Tuning an antibody Fv against the RNA-binding protein KhpA

The most distinctive residue at this site on KhpA, an RNA-binding protein from Bacillota, is an arginine on a helix, with a loop to one side and a beta strand to the other. Every structure and effect on binding described here came from computation, not experiment.

Target sequence: MEKLVKTIATALVDNKEAVEVTSRQDKHTVIIEIKADSKDLGKIIGKEGKIAKAIRTITKAAAIKSGEKVVVDILQ

Starting Fv: VH: QVQLVQSGAEVKKPGSSVKVSCKTSGGTYNYYTINWVRQAPGQGPEWMGRVFMPSGSTNYAQKFQGRITITADKSTSTAYMELSSLTSEDTAIYYCARDPWYYGGQNLLYWGQGTLVTVSS VL: QSVLTQPPSASGTPGQRVTISCSGSSSNIGGNDVNWYQHLPGTAPKLLMSSDDRRASGVPARFSGSKSGTSASLAISGLRSEDEADYYCASEDDDDDEVVFGGGTKLTVL

The predicted pose of the binder on its target:
């Protein structure tokens, strides 16, 4: 999950070195956290939030295979 | 601290329009939606629509399509909801609520105090 | 008519556990996150749970959520008098691209 999300986020931003994707466990939920350069956050979120929604949808679909519940947070 | 402050209560005649404002303050981020939710007496909440503040792009509930206009003024961090052709069934408390889009999808984390709109003849 | 179905009322005595159900369809709860809101009369609604079972900041651990199929549940253990409120579930609906709410459950603490 982290590698998938990091690949997508890195492809979208200008400052690729600032992209950090980590995960933590909260009970039965894997929380994937995205950090990036503040000037690049709009590129990850996208117009009307459509890119962020797409990232969450793809990540949730991939999590069905692993049987995990996944939440994706974009950190400031 | 993020705060949403709405315009004051209004009394309207049937057939008229109402425009409710929602000013957001606080916070360090401008990537969010302002959602409009109303609740009539004895009824559950109804989602009316939303505006994505960075672009002004909107999405309206089908029930209100054609009567609702939601706008954004980024310079003042203010959203507006205008509802036309009012009837007594539009009597409700109207709330704005902020979905910051960075907390795991769609959630209405911050709410305005509500604006009572009364439609009477 | 609300899209999501909740019981209109629930009750319990202090210290009890109560649950509030929320029933939807494959286009909303079945494919999307469920949020829960607490609404105290005279105040703005408050986000209680997000993403089915994530408590919002400051929400006590005695509140918990779950989802199975097209249904969701909010549970309140150790019921207290301050829990008396209206409770609403909400989800996105993929067919309409809208947010849909339940009709609400009025919780009374006896």
């Amino acid at each position: 999950m982290e590698k998938l999300v990091k690949t997508i986020a890195t492809a979208l931003v200008d400052n690729k070195e600032a992209v950090e994707v980590t995960s933590r466990q909260d009970k039965h939920t894997v929380i994937i956290e995205i950090k990036a350069d503040s000037k690049d956050l709009g590129k990850i979120i996208g117009k009307e939030g459509k890119i962020a929604k797409a990232i969450r949808t793809i990540t949730k679909a991939a999590a069905i295979k692993s049987g995990e519940k996944v939440v994706v947070d974009i950190l400031q | 601290q993020v705060q949403l402050v709405q315009s004051g209560a209004e009394v309207k005649k049937p057939g008229s329009s109402v425009k409710v404002s929602c000013k957001t303050s606080g916070g360090t981020y401008n990537y969010y939606t302002i959602n409009w939710v109303r609740q009539a007496p004895g009824q559950g909440p109804e989602w009316m629509g939303r505006v994505f503040m960075p672009s002004g792009s909107t999405n309206y509930a089908q029930k209100f399509q054609g009567r609702i206009t939601i706008t954004a003024d980024k310079s003042t961090s203010t959203a507006y909801m205008e509802l036309s052709s009012l009837t007594s069934e539009d009597t409700a408390i109207y709330y704005c609520a902020r979905d910051p889009w960075y907390y795991g999808g769609q959630n209405l984390l911050y709410w305005g105090q509500g604006t009572l709109v009364t439609v009477s003849s | 008519q609300s899209v999501l179905t909740q019981p209109p009322s629930a009750s319990g005595t202090p210290g009890q556990r109560v649950t509030i159900s929320c029933s939807g369809s494959s286009s909303n709860i079945g494919g999307n996150d469920v949020n829960w809101y607490q609404h105290l009369p005279g105040t703005a609604p408050k986000l209680l749970m997000s993403s089915d079972d994530r408590r919002a900041s400051g929400v006590p651990a005695r509140f918990s959520g779950s989802k199975s199929g097209t249904s969701a549940s909010l549970a309140i253990s150790g019921l207290r008098s301050e829990d008396e409120a209206d409770y609403y579930c909400a989800s996105e609906d993929d067919d309409d691209d809208e947010v849909v709410f339940g009709g609400g459950t009025k919780l009374t603490v006896l």

Numbering runs sequentially along each chain rather than by an antibody scheme. Binder residues are marked heavy or light, and all others are the target's.

In the starting model, the arginine, R56, hydrogen-bonded to the backbone of heavy W101, while heavy Y102 paired backbones with I74 on the strand. Heavy CDR-H1 lay against G42, I45 and Q76, and CDR-H2 against K47 and E48. The light chain made salt bridges with K53, K60, K69 and D73. Each variant was built on, and compared with, the working design, meaning the best one up to that point.

The first replacement was heavy Y31R in CDR-H1, where the tyrosine rested on the helix at G42 and I45. It was predicted to be deleterious and was dropped. No reliable docked model emerged, so the arginine's contacts were unknown. A glycine leaves a flat spot on a helix, which plausibly suited a ring better than a flexible, charged chain.

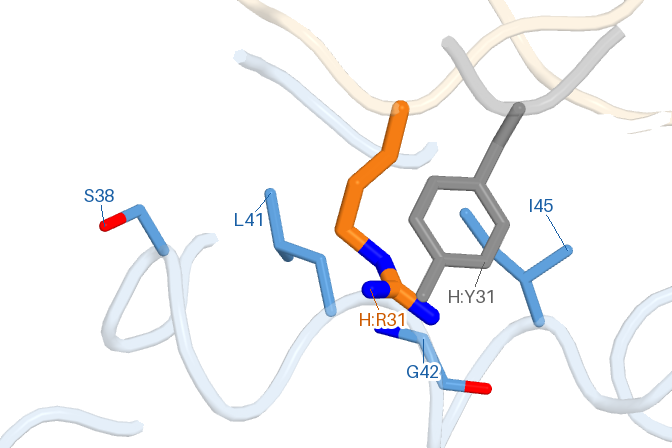
Heavy Y31R near target L41, G42 and I45, with the old side chain in gray, the new one in orange and target residues in blue. In every panel, a dashed line is a polar contact in that particular model; the text counts only contacts that most of the models share.

Heavy F52Y added a hydroxyl to the CDR-H2 ring that leaned on K47 and E48. This variant was predicted to bind worse, and the phenylalanine stayed. Its placement on the target was also uncertain, leaving no contacts to explain why so small a change mattered.

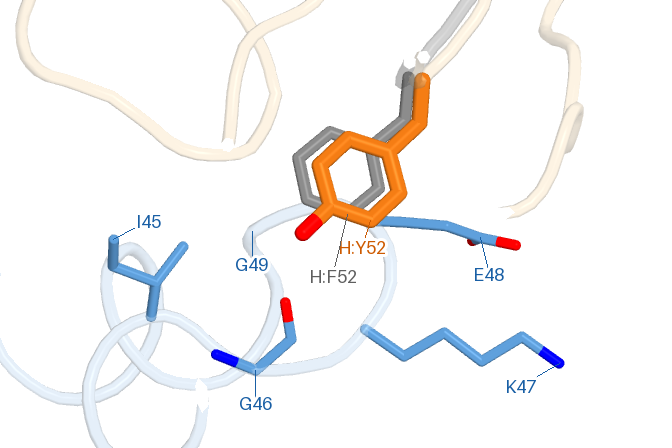
Heavy F52Y laid onto the earlier design's pose, beside target I45 and the loop from G46 to G49.

Heavy W101F shrank the CDR-H3 side chain that sat on G49 while its backbone bonded to R56. The replacement was predicted to be beneficial and entered the working design. The phenylalanine kept both interactions and also reached I45 and E48, although heavy S57 slipped off E48. The smaller nonpolar ring probably nestled more closely between helix and loop.

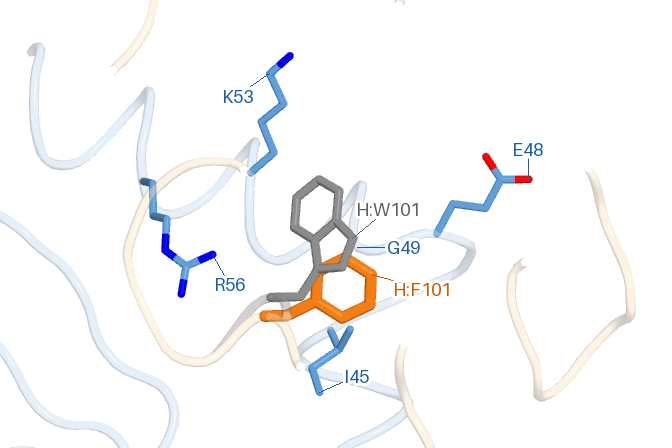
Heavy W101F with target I45, E48, G49, K53 and R56.

Next came heavy Y29R, at a CDR-H1 tyrosine that by then touched L41, I45 and Q76. The variant was predicted to bind better and was carried forward. The arginine stayed against Q76 and hydrogen-bonded to the backbone of I74, while heavy Y31 gained L41 and light R54 moved away from the like-charged R24. Some packing by heavy F101 and Y102 was lost, so the benefit may have reflected a general resettling as much as the new bond.

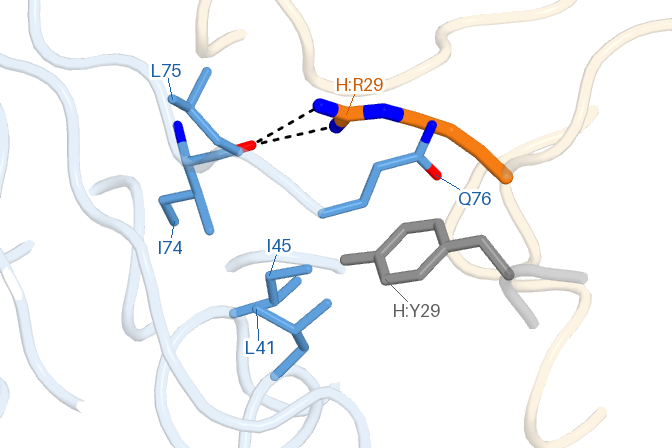
Heavy Y29R with target L41, I45, I74 and Q76.

Heavy P100D, Y102F and G104D were then made together in CDR-H3. The proline had no consistent contact, the tyrosine only grazed D73, and the glycine hardly reached R56. This variant was predicted to bind much better and became the working design.

Heavy D100 merely brushed I45. Heavy F102 settled against L41, I74 and Q76, with its backbone bonded to R56 and to the backbone of I74. Heavy D104 formed salt bridges with R56 and K60, packed against R56, V71 and V72, and hydrogen-bonded to the V72 backbone and, through its own backbone, to D73. A nonpolar ring on aliphatic residues and a carboxylate between positive charges both made chemical sense, but this variant alone could not apportion the credit.

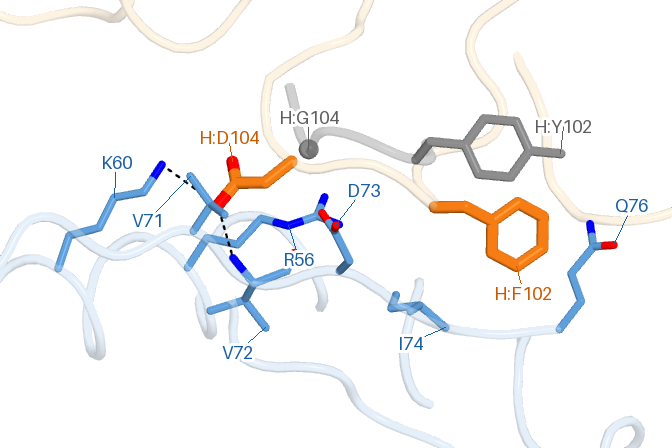
Heavy Y102F and G104D with target R56, K60, V71 to I74, and Q76.

Another variant combined heavy F52V, heavy Y103W and light D52E. Heavy F52 had covered K47 and E48, heavy Y103 had skimmed R56 and D73, and light D52 in CDR-L2 had been at the fringe of K69. The set was predicted to be strongly deleterious and was discarded. The glutamate gained a salt bridge to K69, and the tryptophan lay on V71 with a backbone bond to R56, but the valine reached only E48. Heavy F102 also lost L41 and its backbone pairing with I74. Those losses may have outweighed the new contacts, though no single replacement could be blamed.

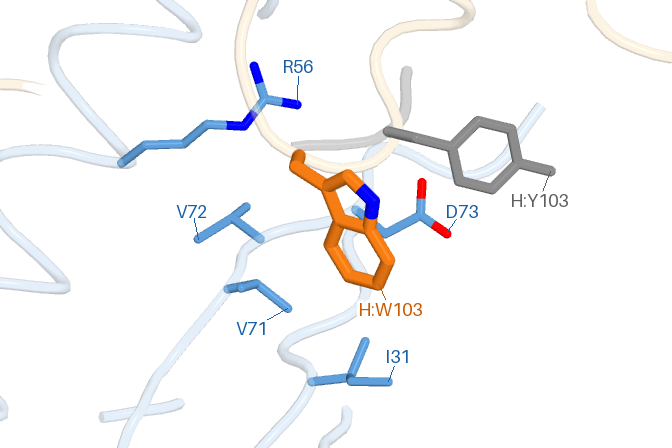
Heavy Y103W with target I31, R56, V71, V72 and D73.

Heavy P54S altered a CDR-H2 proline that had no regular partner on the target. It was predicted to be neutral and was not kept. The serine scarcely met E48, and light-chain salt bridges traded off, with one gained at K69 and one lost at K53. The position was probably too peripheral for a small side chain to matter.

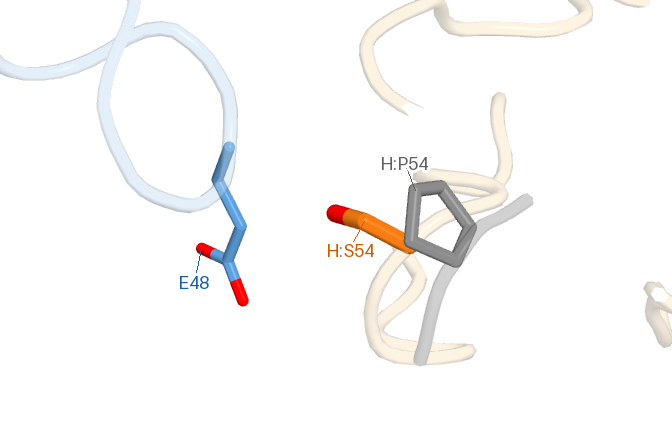
Heavy P54S beside target E48.

Heavy F52Y, heavy F101Y and light R54A were tried as a group. Heavy F52 had been on K47 and E48, heavy F101 on I45, E48 and G49, and light R54 in CDR-L2 had paired with D73 while sitting near R24. The variant was predicted to bind much worse and was set aside. Both tyrosines kept their packing and added hydrogen bonds to the loop backbone, heavy Y52 at G46 and heavy Y101 at E48, whereas the alanine lost touch with the target. Removing the D73 salt bridge may have been costly, and a buried hydroxyl does not always repay the water it sheds. Heavy F52Y had also fared worse alone, so the cause remained ambiguous.

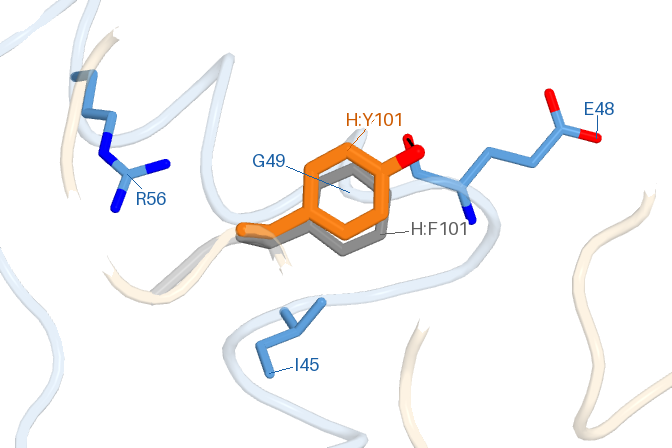
Heavy F101Y with target I45, E48, G49 and R56.

Heavy R29Y restored the original tyrosine where the arginine, since the CDR-H3 changes, had no lasting contact. Predicted binding was essentially unchanged, so the arginine remained. The tyrosine packed on I45 to no evident benefit. The arginine's earlier advantage apparently depended on its surroundings, perhaps because heavy F102 now engaged I74 and Q76.

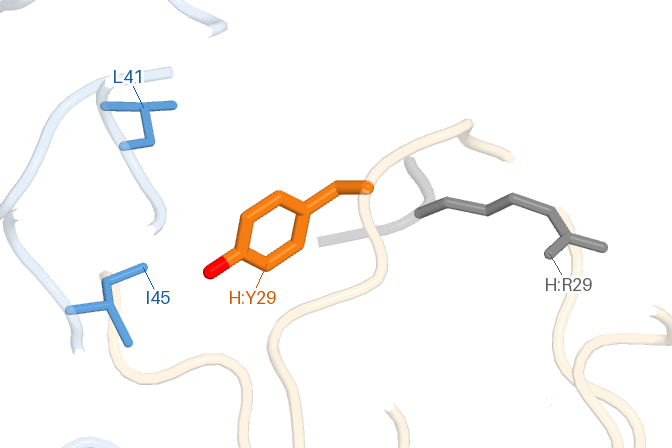
Heavy R29Y with target L41 and I45.

Heavy D104G removed the side chain that bridged R56 and K60 and bonded to the V72 backbone. This reversion was predicted to be deleterious, and the aspartate was retained. Glycine managed only backbone hydrogen bonds, to R56 and D73, and heavy F102 came away from L41. As a lone replacement, it indicated that the aspartate contributed in its own right.

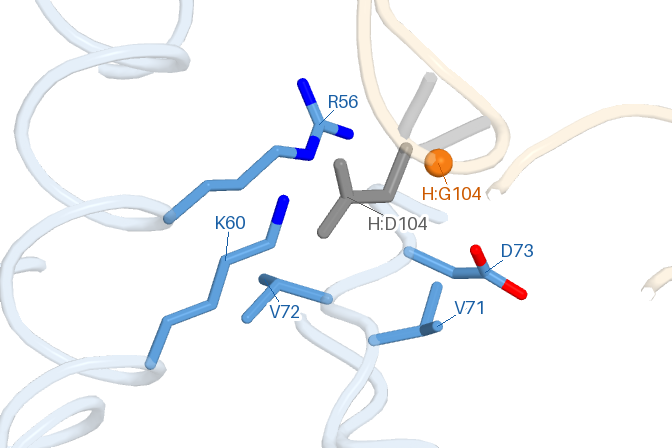
Heavy D104G with target R56, K60, V71, V72 and D73.

Heavy F101K put a lysine in place of the ring covering I45, E48 and G49. The variant was predicted to bind far worse and was rejected. The lysine made only glancing contact with R56 and no salt bridge with E48. Heavy F102 shifted toward the vacated E48 and G49, abandoning L41 and I74. The ring had probably held CDR-H3 in register, and a positive charge near R56 was likely unwelcome as well.

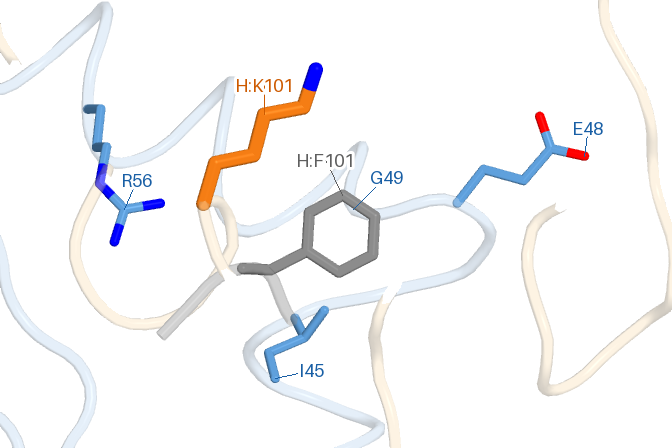
Heavy F101K with target I45, E48, G49 and R56.

Heavy D104Q exchanged the aspartate paired with R56 and K60 for a longer, neutral amide. It was predicted to bind worse and was not adopted. The glutamine preserved the hydrogen bonds to V72 and D73 and still packed on R56 and V71, but the salt bridges vanished, as did the one from light D33 to K60. Together with the glycine result, this suggested that negative charge mattered here, although the extra length may also have hurt.

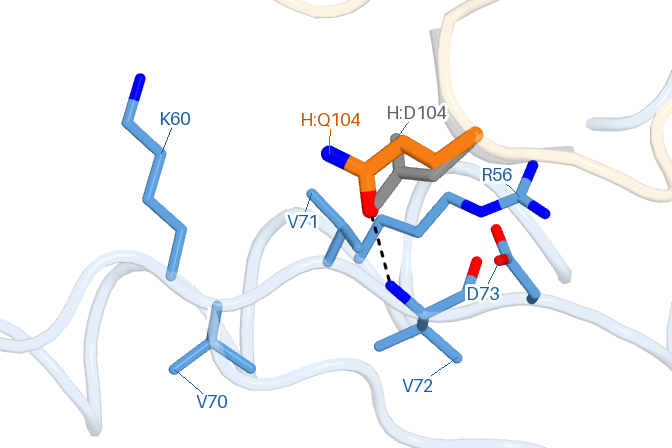
Heavy D104Q with target R56, K60 and V70 to D73.

Heavy Y31N, heavy Y103W and light R54Q changed, respectively, the ring on G42, the ring at the edge of R56 and D73, and the arginine paired with D73. The combination was predicted to be highly deleterious and was not kept. The Fv docked differently, with the tryptophan on I45, E48, G49 and A52, the asparagine on I74 and Q76, and the glutamine out of contact. The bulky ring may have competed for the patch heavy F101 had occupied, but the replacements could not be separated.

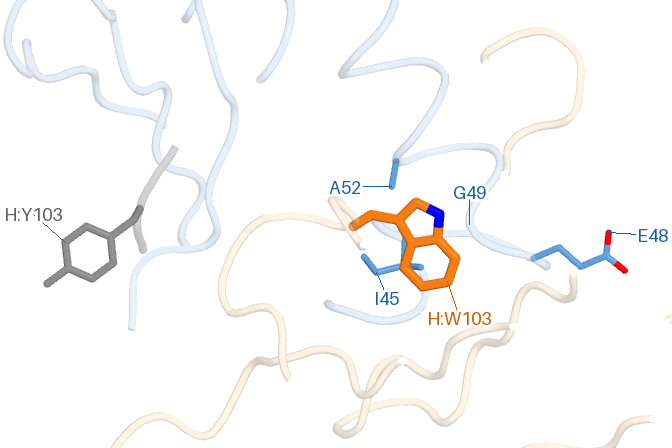
Heavy Y103W with target I45, E48, G49 and A52, the old binder laid onto the new pose.

Heavy S57R lengthened a CDR-H2 residue that only just reached E48. The effect was predicted to be neutral, and the serine stayed. The arginine did pack against E48 and form a salt bridge with it. At an exposed loop, the costs of shedding water and ordering a long side chain may have cancelled that attraction.

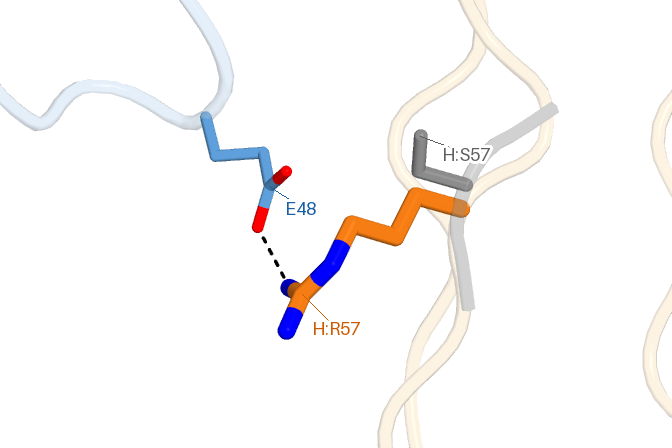
Heavy S57R beside target E48.

Heavy F52V, heavy F102Y and light R54K altered the ring on K47 and E48, the ring on L41, I74 and Q76, and the partner of D73. This variant was predicted to bind much worse and was discarded. It yielded no trustworthy complex, so contacts offered no explanation, and two conservative-looking replacements could not be cleared or blamed separately from the valine.

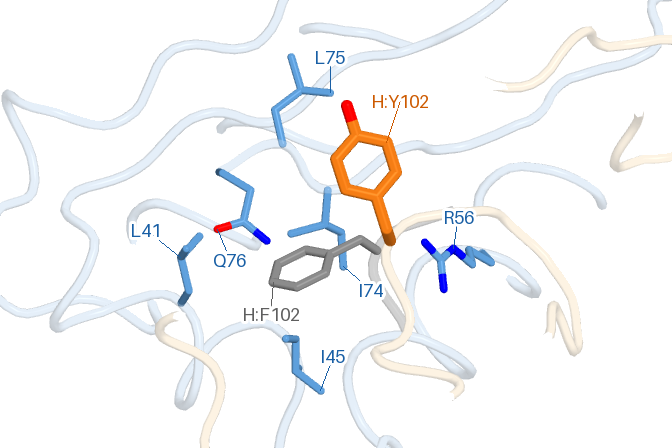
Heavy F102Y with target L41, I45, R56, I74 and Q76.

The best design overall carried heavy Y29R, P100D, W101F, Y102F and G104D, with the light chain unchanged. It was predicted to bind far better than the start, and its interface was modelled with confidence.

Final Fv: VH: QVQLVQSGAEVKKPGSSVKVSCKTSGGTRNYYTINWVRQAPGQGPEWMGRVFMPSGSTNYAQKFQGRITITADKSTSTAYMELSSLTSEDTAIYYCARDDFFYDGQNLLYWGQGTLVTVSS VL: QSVLTQPPSASGTPGQRVTISCSGSSSNIGGNDVNWYQHLPGTAPKLLMSSDDRRASGVPARFSGSKSGTSASLAISGLRSEDEADYYCASEDDDDDEVVFGGGTKLTVL

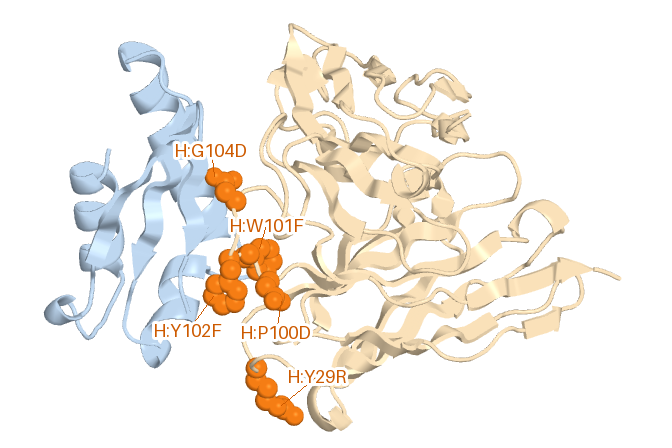
The whole final complex, with the target in pale blue, the binder in pale orange and side chains that differ from the start as orange spheres.

For this target, the predictions favored an interface built around R56 and the neighboring strand. The best-supported choices were aspartate at heavy 104, between R56 and K60, and phenylalanine at heavy 101, over I45 and G49. Phenylalanine at heavy 102 covered L41 and I74 and paired backbones with the strand, though it was never tested alone. Around this core, the predictions favored keeping heavy Y31 on G42 and heavy F52 on K47 and E48. The light chain offered acidic partners to K53, K60 and K69, and light R54 to D73. That arginine looked worth keeping, although it was only ever replaced in combinations.

The predictions argued against positive charge in place of the rings at heavy 31 and 101, a hydroxyl at heavy 52, and loss of the acid at heavy 104. Tryptophan at heavy 103 and valine at heavy 52 were suspect on weaker evidence. In the finished interface, the replacements at heavy 29, 54 and 57 made little predicted difference, even when they added a contact.